# Designing a minibinder for a DUF3077 protein

The target is a DUF3077 domain-containing protein from Gammaproteobacteria, possibly a single domain of it.

Target sequence: MVKCEKKPLFVPLSPASQAVGENVLFFNANASMDAVYECANARFQAIINLLDMLHEFKSSSPNNAAVVSSVASFLLNDANTLFEELSGLALSYDKSQLDV

Starting binder sequence: SRFLRRIRRTRRSNLRQLRRKIIRILIRIAEESEDEAVREAARAAIAEAEEDEEEEEEEEDESGEARQAIRLIRQLKQLFRPMSRMEQ

Predicted complex (target, then binder):
């Protein structure tokens, strides 16, 4: 019996991530839970680093703040989508496997 | 269940950290920006965030915190867009 031999299942990212009227960007919903977690956490850490940089610029121009915030918005929407998927995967796994 | 609790705890901790960092940025903007409209918008965002925190006290999951974080980043983004469209 193999542990994670699922075929890829490509699920679209949220409409906010697409920025267009059709789905262009997808993630693999059948990736391992650890892979999904690491991808989501990496994006969240990138957001934290961007906001730290913005906070350190006491005389930052309004354009810099807008650019940083726009990038942070994309990253947060993606990270949120991945964490929602991760929560669903964890619930399914708990129901099927973790009674012992 | 233990795994799910760990995932939710990590996400909640991350979202609270994000909220704190955005609020600190908004406070600096409210105190230091040369544009009064920007200062006012920053104060409004801070006040709204405080109201949201009070409403989240009943929630057992992190959905409210995720919504708040998305809203705060959007508000931060909008502070530096042209304000003329909003003043019509």
């Amino acid at each position: 019996m193999v542990k994670c031999e699922k075929k890829p299942l490509f699920v679209p990212l949220s409409p906010a991530s697409q920025a267009v009227g059709e789905n262009v960007l997808f993630f693999n919903a059948n990736a391992s839970m650890d892979a999904v977690y690491e991808c989501a956490n990496a994006r969240f850490q990138a957001i934290i680093n961007l906001l730290d940089m913005l906070h350190e610029f006491k005389s930052s121009s309004p354009n810099n703040a807008a650019v940083v915030s726009s990038v942070a918005s994309f990253l947060l929407n993606d990270a949120n989508t991945l964490f929602e998927e991760l929560s669903g995967l964890a619930l399914s796994y708990d129901k099927s496997q973790l009674d012992v | 269940s233990r795994f799910l609790r760990r995932i939710r705890r990590t996400r909640r901790s991350n979202l609270r950290q994000l909220r704190r960092k955005i609020i600190r940025i908004l406070i600096r903007i409210a105190e230091e920006s040369e544009d009064e409209a920007v200062r006012e918008a920053a104060r409004a965002a801070i006040a709204e965030a405080e109201e949201d925190e009070e409403e989240e006290e009943e929630e057992e999951d992190e959905s409210g915190e995720a919504r708040q974080a998305i809203r705060l980043i959007r508000q931060l983004k909008q502070l530096f867009r042209p304000m003329s469209r909003m003043e019509q």

All structures here are computed, and every change in binding is a model's prediction for that variant, not a measurement.

## The first helix and the target's H55 region

What does R28S do? In the binder's first helix, R28 rests against target H55 and hydrogen-bonds to its backbone.

Result: The substitution is predicted to be neutral, so the starting binder remains the parent sequence, the one that new designs build on. S28 only grazes target K58, which forms a salt bridge with binder E32. The arginine's contacts seem dispensable or easily replaced.

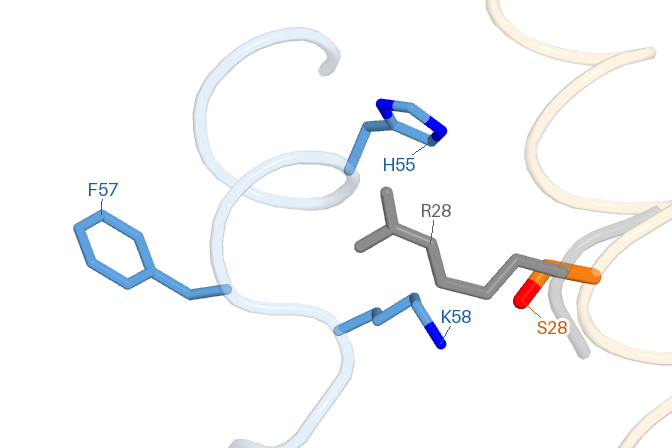
R28S near target H55, F57 and K58, with the old side chain in gray, the new one in orange and target residues in blue. Here and below, any dashes link polar atoms that lie close in one sampled model; a bond that most other predictions lack is treated as absent in the text.

What if F3L, K21A and R28D are made together along that helix? F3 touches target M33, K21 lies against target I48 and pairs with D52, and R28 contacts target H55.

Result: Predicted binding is much stronger, and all three substitutions enter the parent sequence. L3 reaches target M33 and A90, A21 meets L51, and D28 hydrogen-bonds to H55 and S60. Binder R24 takes over the salt bridge to target D52. Shorter side chains may let the helix settle more snugly, but the credit cannot be divided.

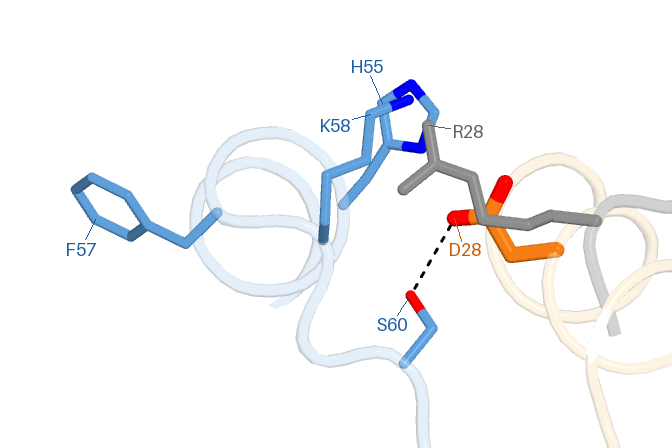
R28D beside target H55, F57, K58 and S60.

## The first helix along the F44 face

How does L15H fare, given that binder L15 packs against target F44?

Result: Computed binding goes down, and the parent sequence stays. H15 still touches F44, but binder R11 loses its hydrogen bond to target N80, and binder I7 leaves target F83. A polar ring probably suits this hydrophobic surface less well than leucine.

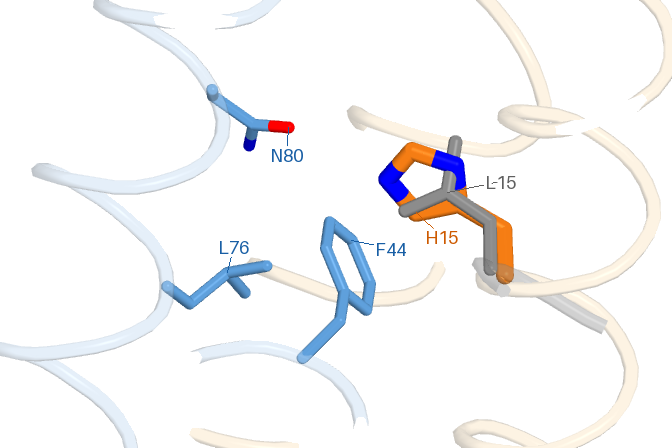
L15H with target F44, L76 and N80.

And N14L, one position earlier? Binder N14 hydrogen-bonds to target N41 and touches F44.

Result: This design is a better predicted binder and becomes the parent sequence. L14 gives up the hydrogen bond but contacts both target F44 and F83. Covering two aromatic rings with a nonpolar side chain appears to be worth more. Near the helix's start, binder L4 also gains a backbone hydrogen bond to target D94.

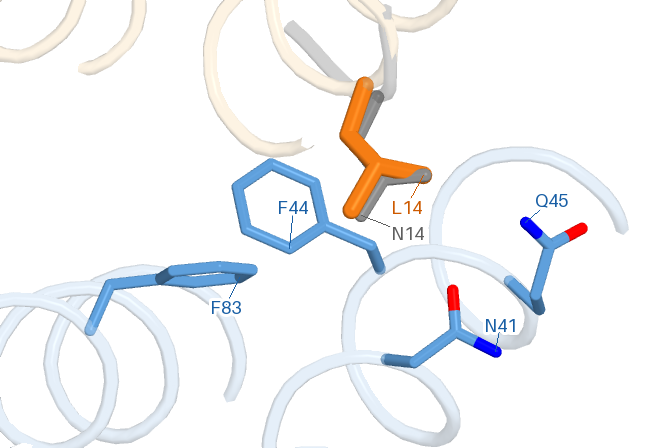
N14L among target N41, F44, Q45 and F83.

What happens with R2V, R11L and A21L? Binder R2 brushes target D94, R11 hydrogen-bonds to target N80 and lies on F83, and A21 touches target L51.

Result: Predicted binding is far weaker, so none is kept. The binder shifts on the target. V2 has no stable contact, L11 keeps F83 without the hydrogen bond, and L21 meets I48 and L51. The lost polar anchor or the added bulk at 21 could be responsible.

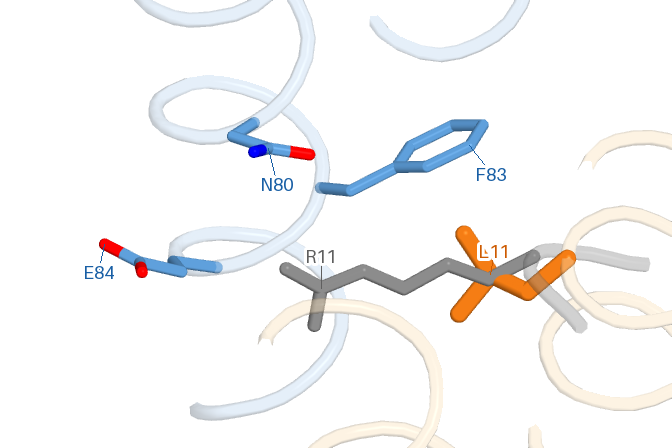
R11L beside target N80, F83 and E84.

What about L14K and I29L, with A66M in the binder's third helix? L14 covers target F44 and F83, I29 touches target P62, and A66 barely reaches target N80.

Result: Computed binding drops sharply, and the design is set aside. K14 keeps F44 and hydrogen-bonds to target Q45 but leaves F83. L29 stays on P62, while M66 reaches target F44, L76 and N80. A charge beside the aromatic rings or crowding by methionine may outweigh the new contacts.

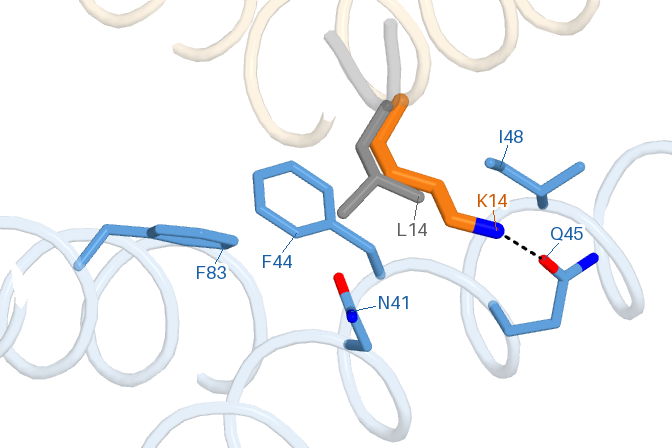
L14K with target N41, F44, Q45, I48 and F83.

How does the binder respond to L15A, L18F and D28G? L15 rests on target F44, L18 sits among target F44, I47, I48 and L76, and D28 hydrogen-bonds to target H55 and S60.

Result: The combination is predicted to be strongly deleterious and is dropped. The binder cannot be placed reliably, so its new contacts are unknown. Reshaping two central hydrophobic residues while removing a polar anchor may disturb too much at once.

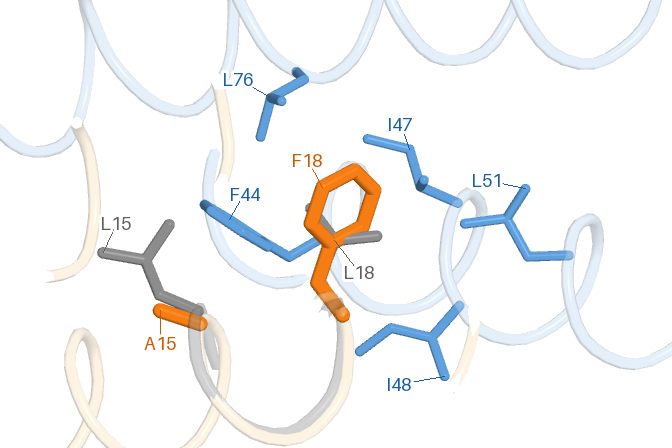
L18F and L15A with target F44, I47, I48, L51 and L76.

What does A21Y do alone, where the binder's alanine touches target L51?

Result: The design is a much poorer predicted binder, so alanine stays. Y21 contacts target I48, L51 and D52, but farther along, binder I25 and D28 both lose target S60. The large ring probably props the helix away from that loop, a cost consistent with the earlier design carrying L21.

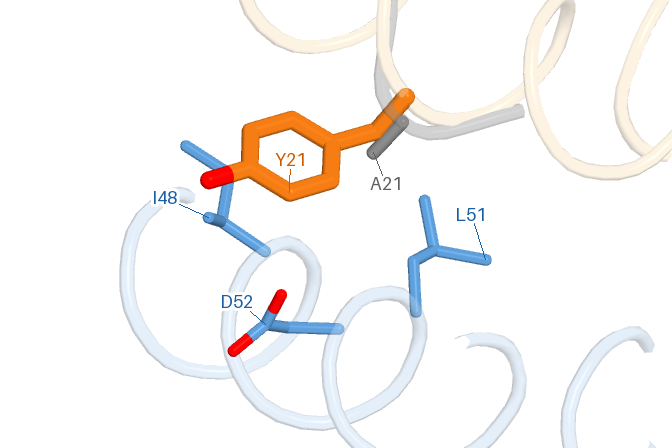
A21Y against target I48, L51 and D52.

What follows from L14S, R24E and A66V? Binder L14 spans target F44 and F83, R24 pairs with target D52 and touches H55, and A66 grazes target N80.

Result: Predicted binding is much weaker, leaving the parent sequence unchanged. S14 keeps only F44, E24 keeps H55 without the salt bridge, and V66 still just grazes N80. Reduced hydrophobic cover at 14 and a negative charge near D52 are both plausible causes.

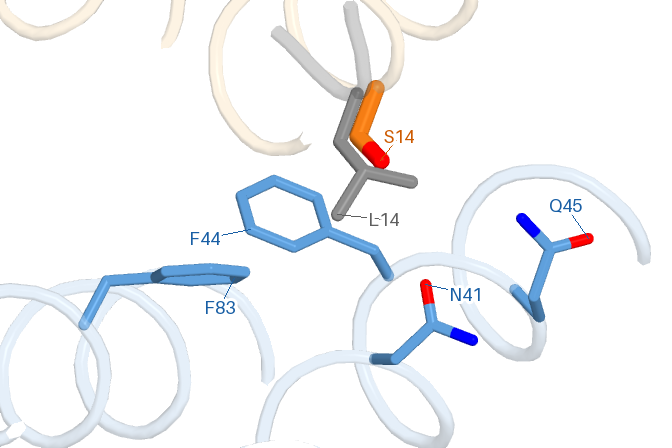
L14S near target N41, F44, Q45 and F83.

## The two ends of the interface

What is the effect of F80I in the third helix, where binder F80 lies against target P62, N63 and A66?

Result: Computed binding is about the same, and F80 is retained. I80 touches the same three residues, which suggests that this patch does not require an aromatic ring.

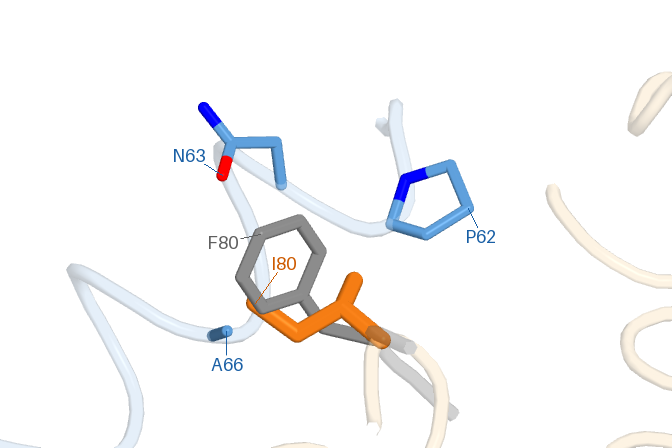
F80I against target P62, N63 and A66.

How do L3F, L14G and D28S fare together? Binder L3 contacts target M33, A90 and Y93, L14 covers target F44 and F83, and D28 hydrogen-bonds to target H55 and S60.

Result: They are predicted to be highly deleterious and are not carried forward. F3 touches only M33, G14 hardly reaches F44 and I48, and S28 merely brushes H55 and K58. Contact thins at both ends and the middle of the helix, so the loss may be shared.

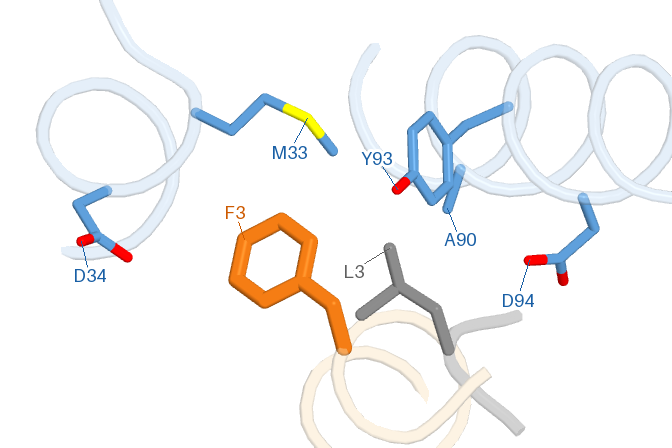
L3F with target M33, D34, A90, Y93 and D94.

What about R24K, I29L and F80Y? Binder R24 pairs with target D52 and touches H55, I29 meets target P62, and F80 lies on target P62, N63 and A66.

Result: Predicted binding is essentially unchanged, as is the parent sequence. K24 keeps H55 but loses the salt bridge, L29 touches S61 and P62, and Y80 keeps all three contacts. These positions seem to accept chemically similar replacements.

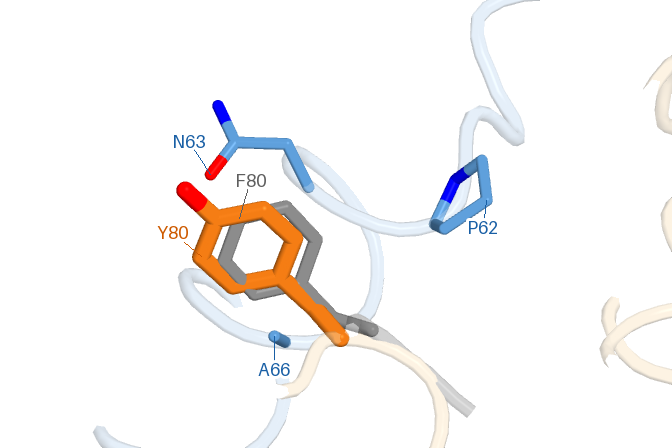
F80Y beside target P62, N63 and A66.

## The central patch and the neighboring third helix

What happens with L18I, I70V and K77L? Binder L18 contacts target F44, I47, I48 and L76, I70 also touches target L76, and K77 lies along target S69 and S70.

Result: This is a poorer predicted binder and is not kept. I18 no longer reaches target L76, although V70 does, and L77 meets target A66 and S69. Binder D28 loses its hydrogen bond to target S60. Isoleucine branches closer to the backbone and may fit less well, though its effect is not isolated.

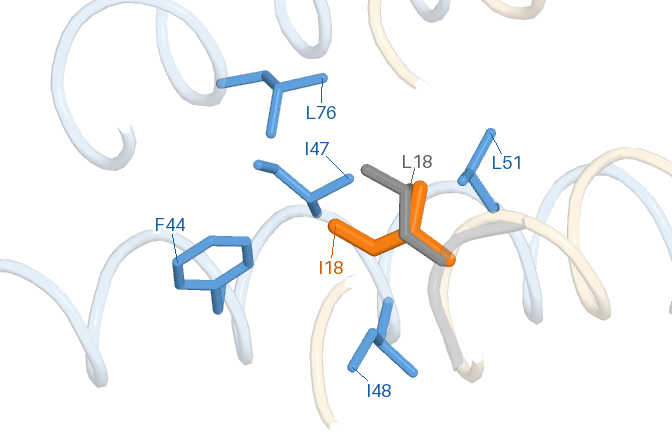
L18I among target F44, I47, I48, L51 and L76.

How does the design with L14G, S33T and K77D compare? Binder L14 covers target F44 and F83, S33 sits in a loop without lasting target contact, and K77 touches target S69 and S70.

Result: Computed binding goes down, and the parent sequence stands. G14 scarcely touches F44 and I48, T33 stays out of contact, and D77 only skims target A66 and S69. Glycine removes hydrophobic cover and tends to destabilize helices, but the charge reversal at 77 may also contribute.

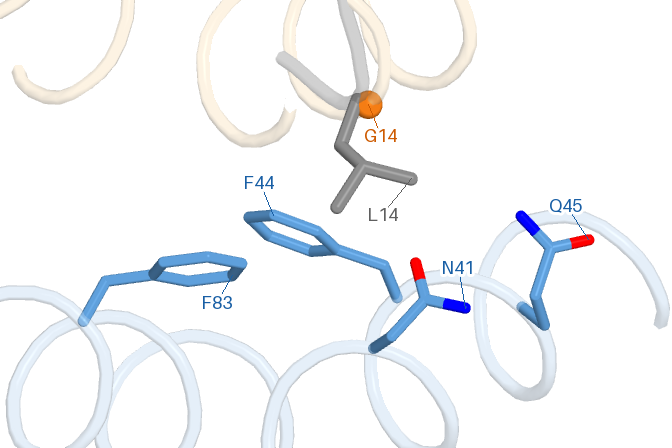
L14G near target N41, F44, Q45 and F83.

What do L14H, L15R and I70M do? Both binder leucines touch target F44, L14 also touches F83, and I70 rests on target L76.

Result: Predicted binding is weaker, so these are discarded. H14 keeps both rings and hydrogen-bonds to target N41, R15 barely meets F44, and M70 stays on L76. Binder E62 comes close to the like-charged target E84. Polar side chains around F44 are a likely cost, in line with L15H.

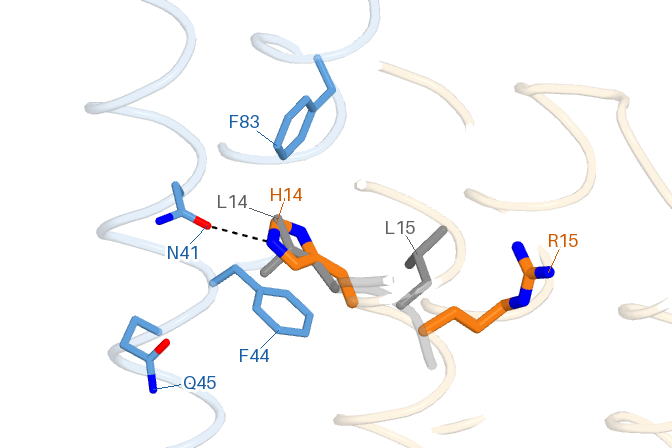
L14H and L15R with target N41, F44, Q45 and F83.

## The edge by D52 and H55

What does R24F do, given that binder R24 forms a salt bridge with target D52 and lies against H55?

Result: It is predicted to be neutral, and R24 stays. F24 keeps the H55 contact without the salt bridge. Either the ring compensates or the charge pair adds little.

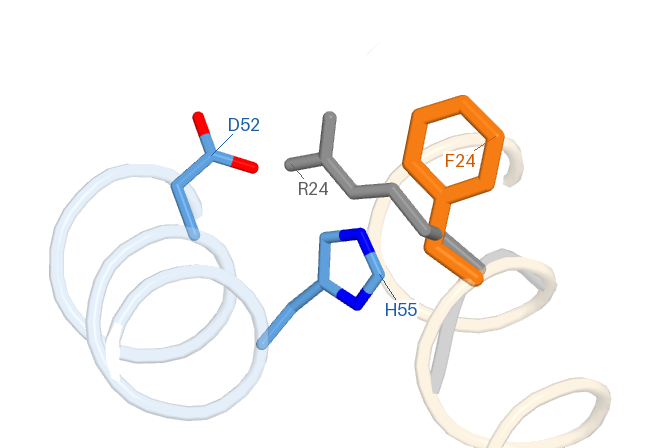
R24F beside target D52 and H55.

And R24Q, which puts an uncharged polar side chain in place of that same partner of target D52 and H55?

Result: Computed binding again holds steady, and the parent sequence is retained. Q24 touches H55 alone. Since lysine, phenylalanine and glutamine all manage without the salt bridge, it is probably dispensable.

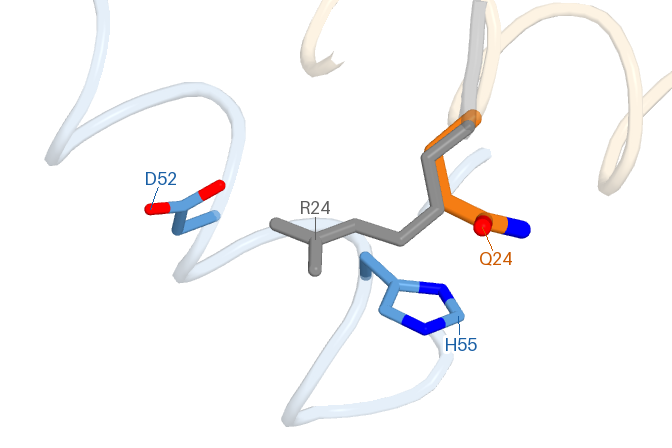
R24Q next to target D52 and H55.

## The third helix along target S69 to N77

What comes of R2S, I70T and I73Q? Binder R2 grazes target D94, I70 touches target L76, and I73 contacts target S69, A72, S73 and L76.

Result: Predicted binding is stronger, and this becomes the parent sequence. S2 still grazes D94, and T70 has no stable contact. Q73 makes backbone-directed hydrogen bonds at target S73 and N77 and packs against N77. Binder L76 now touches target A72 and forms a backbone hydrogen bond with S69, while binder L18 loses target F44, I47 and I48. The third helix seems to reseat around new polar contacts, but no single substitution can be credited.

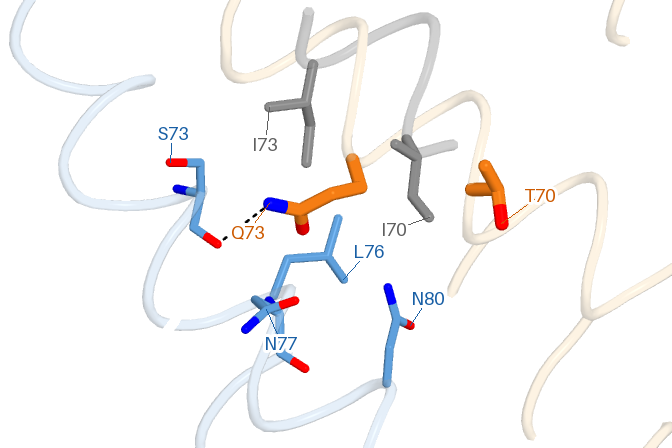
I73Q and I70T near target S73, L76, N77 and N80, with the old binder laid onto the new pose.

## What this target asks of a binder

That last design is the best overall. It carries R2S, F3L, N14L, K21A, R28D, I70T and I73Q, has a confidently modelled interface, and is a much better predicted binder than the starting sequence.

Final binder sequence: SSLLRRIRRTRRSLLRQLRRAIIRILIDIAEESEDEAVREAARAAIAEAEEDEEEEEEEEDESGEARQATRLQRQLKQLFRPMSRMEQ

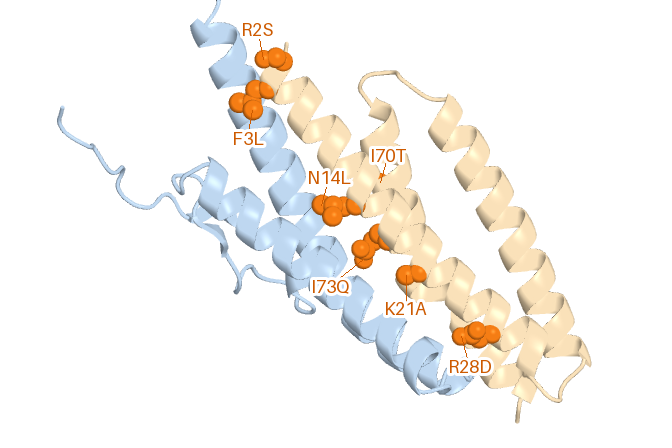
The final complex, with the target in pale blue, the binder in pale orange and side chains that differ from the start as orange spheres.

The predictions favor a hydrophobic stripe along the binder's first helix. The clearest evidence is for leucine at 14, covering target F44 and F83, and leucine at 15, also on F44. Binder L3, L4 and I7 extend the stripe over target M33 and the stretch from F83 to Y93, while L18 meets target L76. At 21, small alanine is favored against target L51.

Polar contacts flank this stripe in the best design: binder R11 with target N80 and E84, D28 with target H55 and S60, and Q73 with target S73 and N77. These positions, like 3 and 18, gain their support from designs with several substitutions, so their individual worth is less certain. Binder position 24 tolerates varied side chains against target H55, and position 80 accepts phenylalanine, isoleucine or tyrosine near target A66.

The predictions argue against bulky hydrophobic residues at 21 and against polar, charged or very small residues at 14 and 15. They also caution against adding contacts in one place at the expense of the fit along the rest of the helix.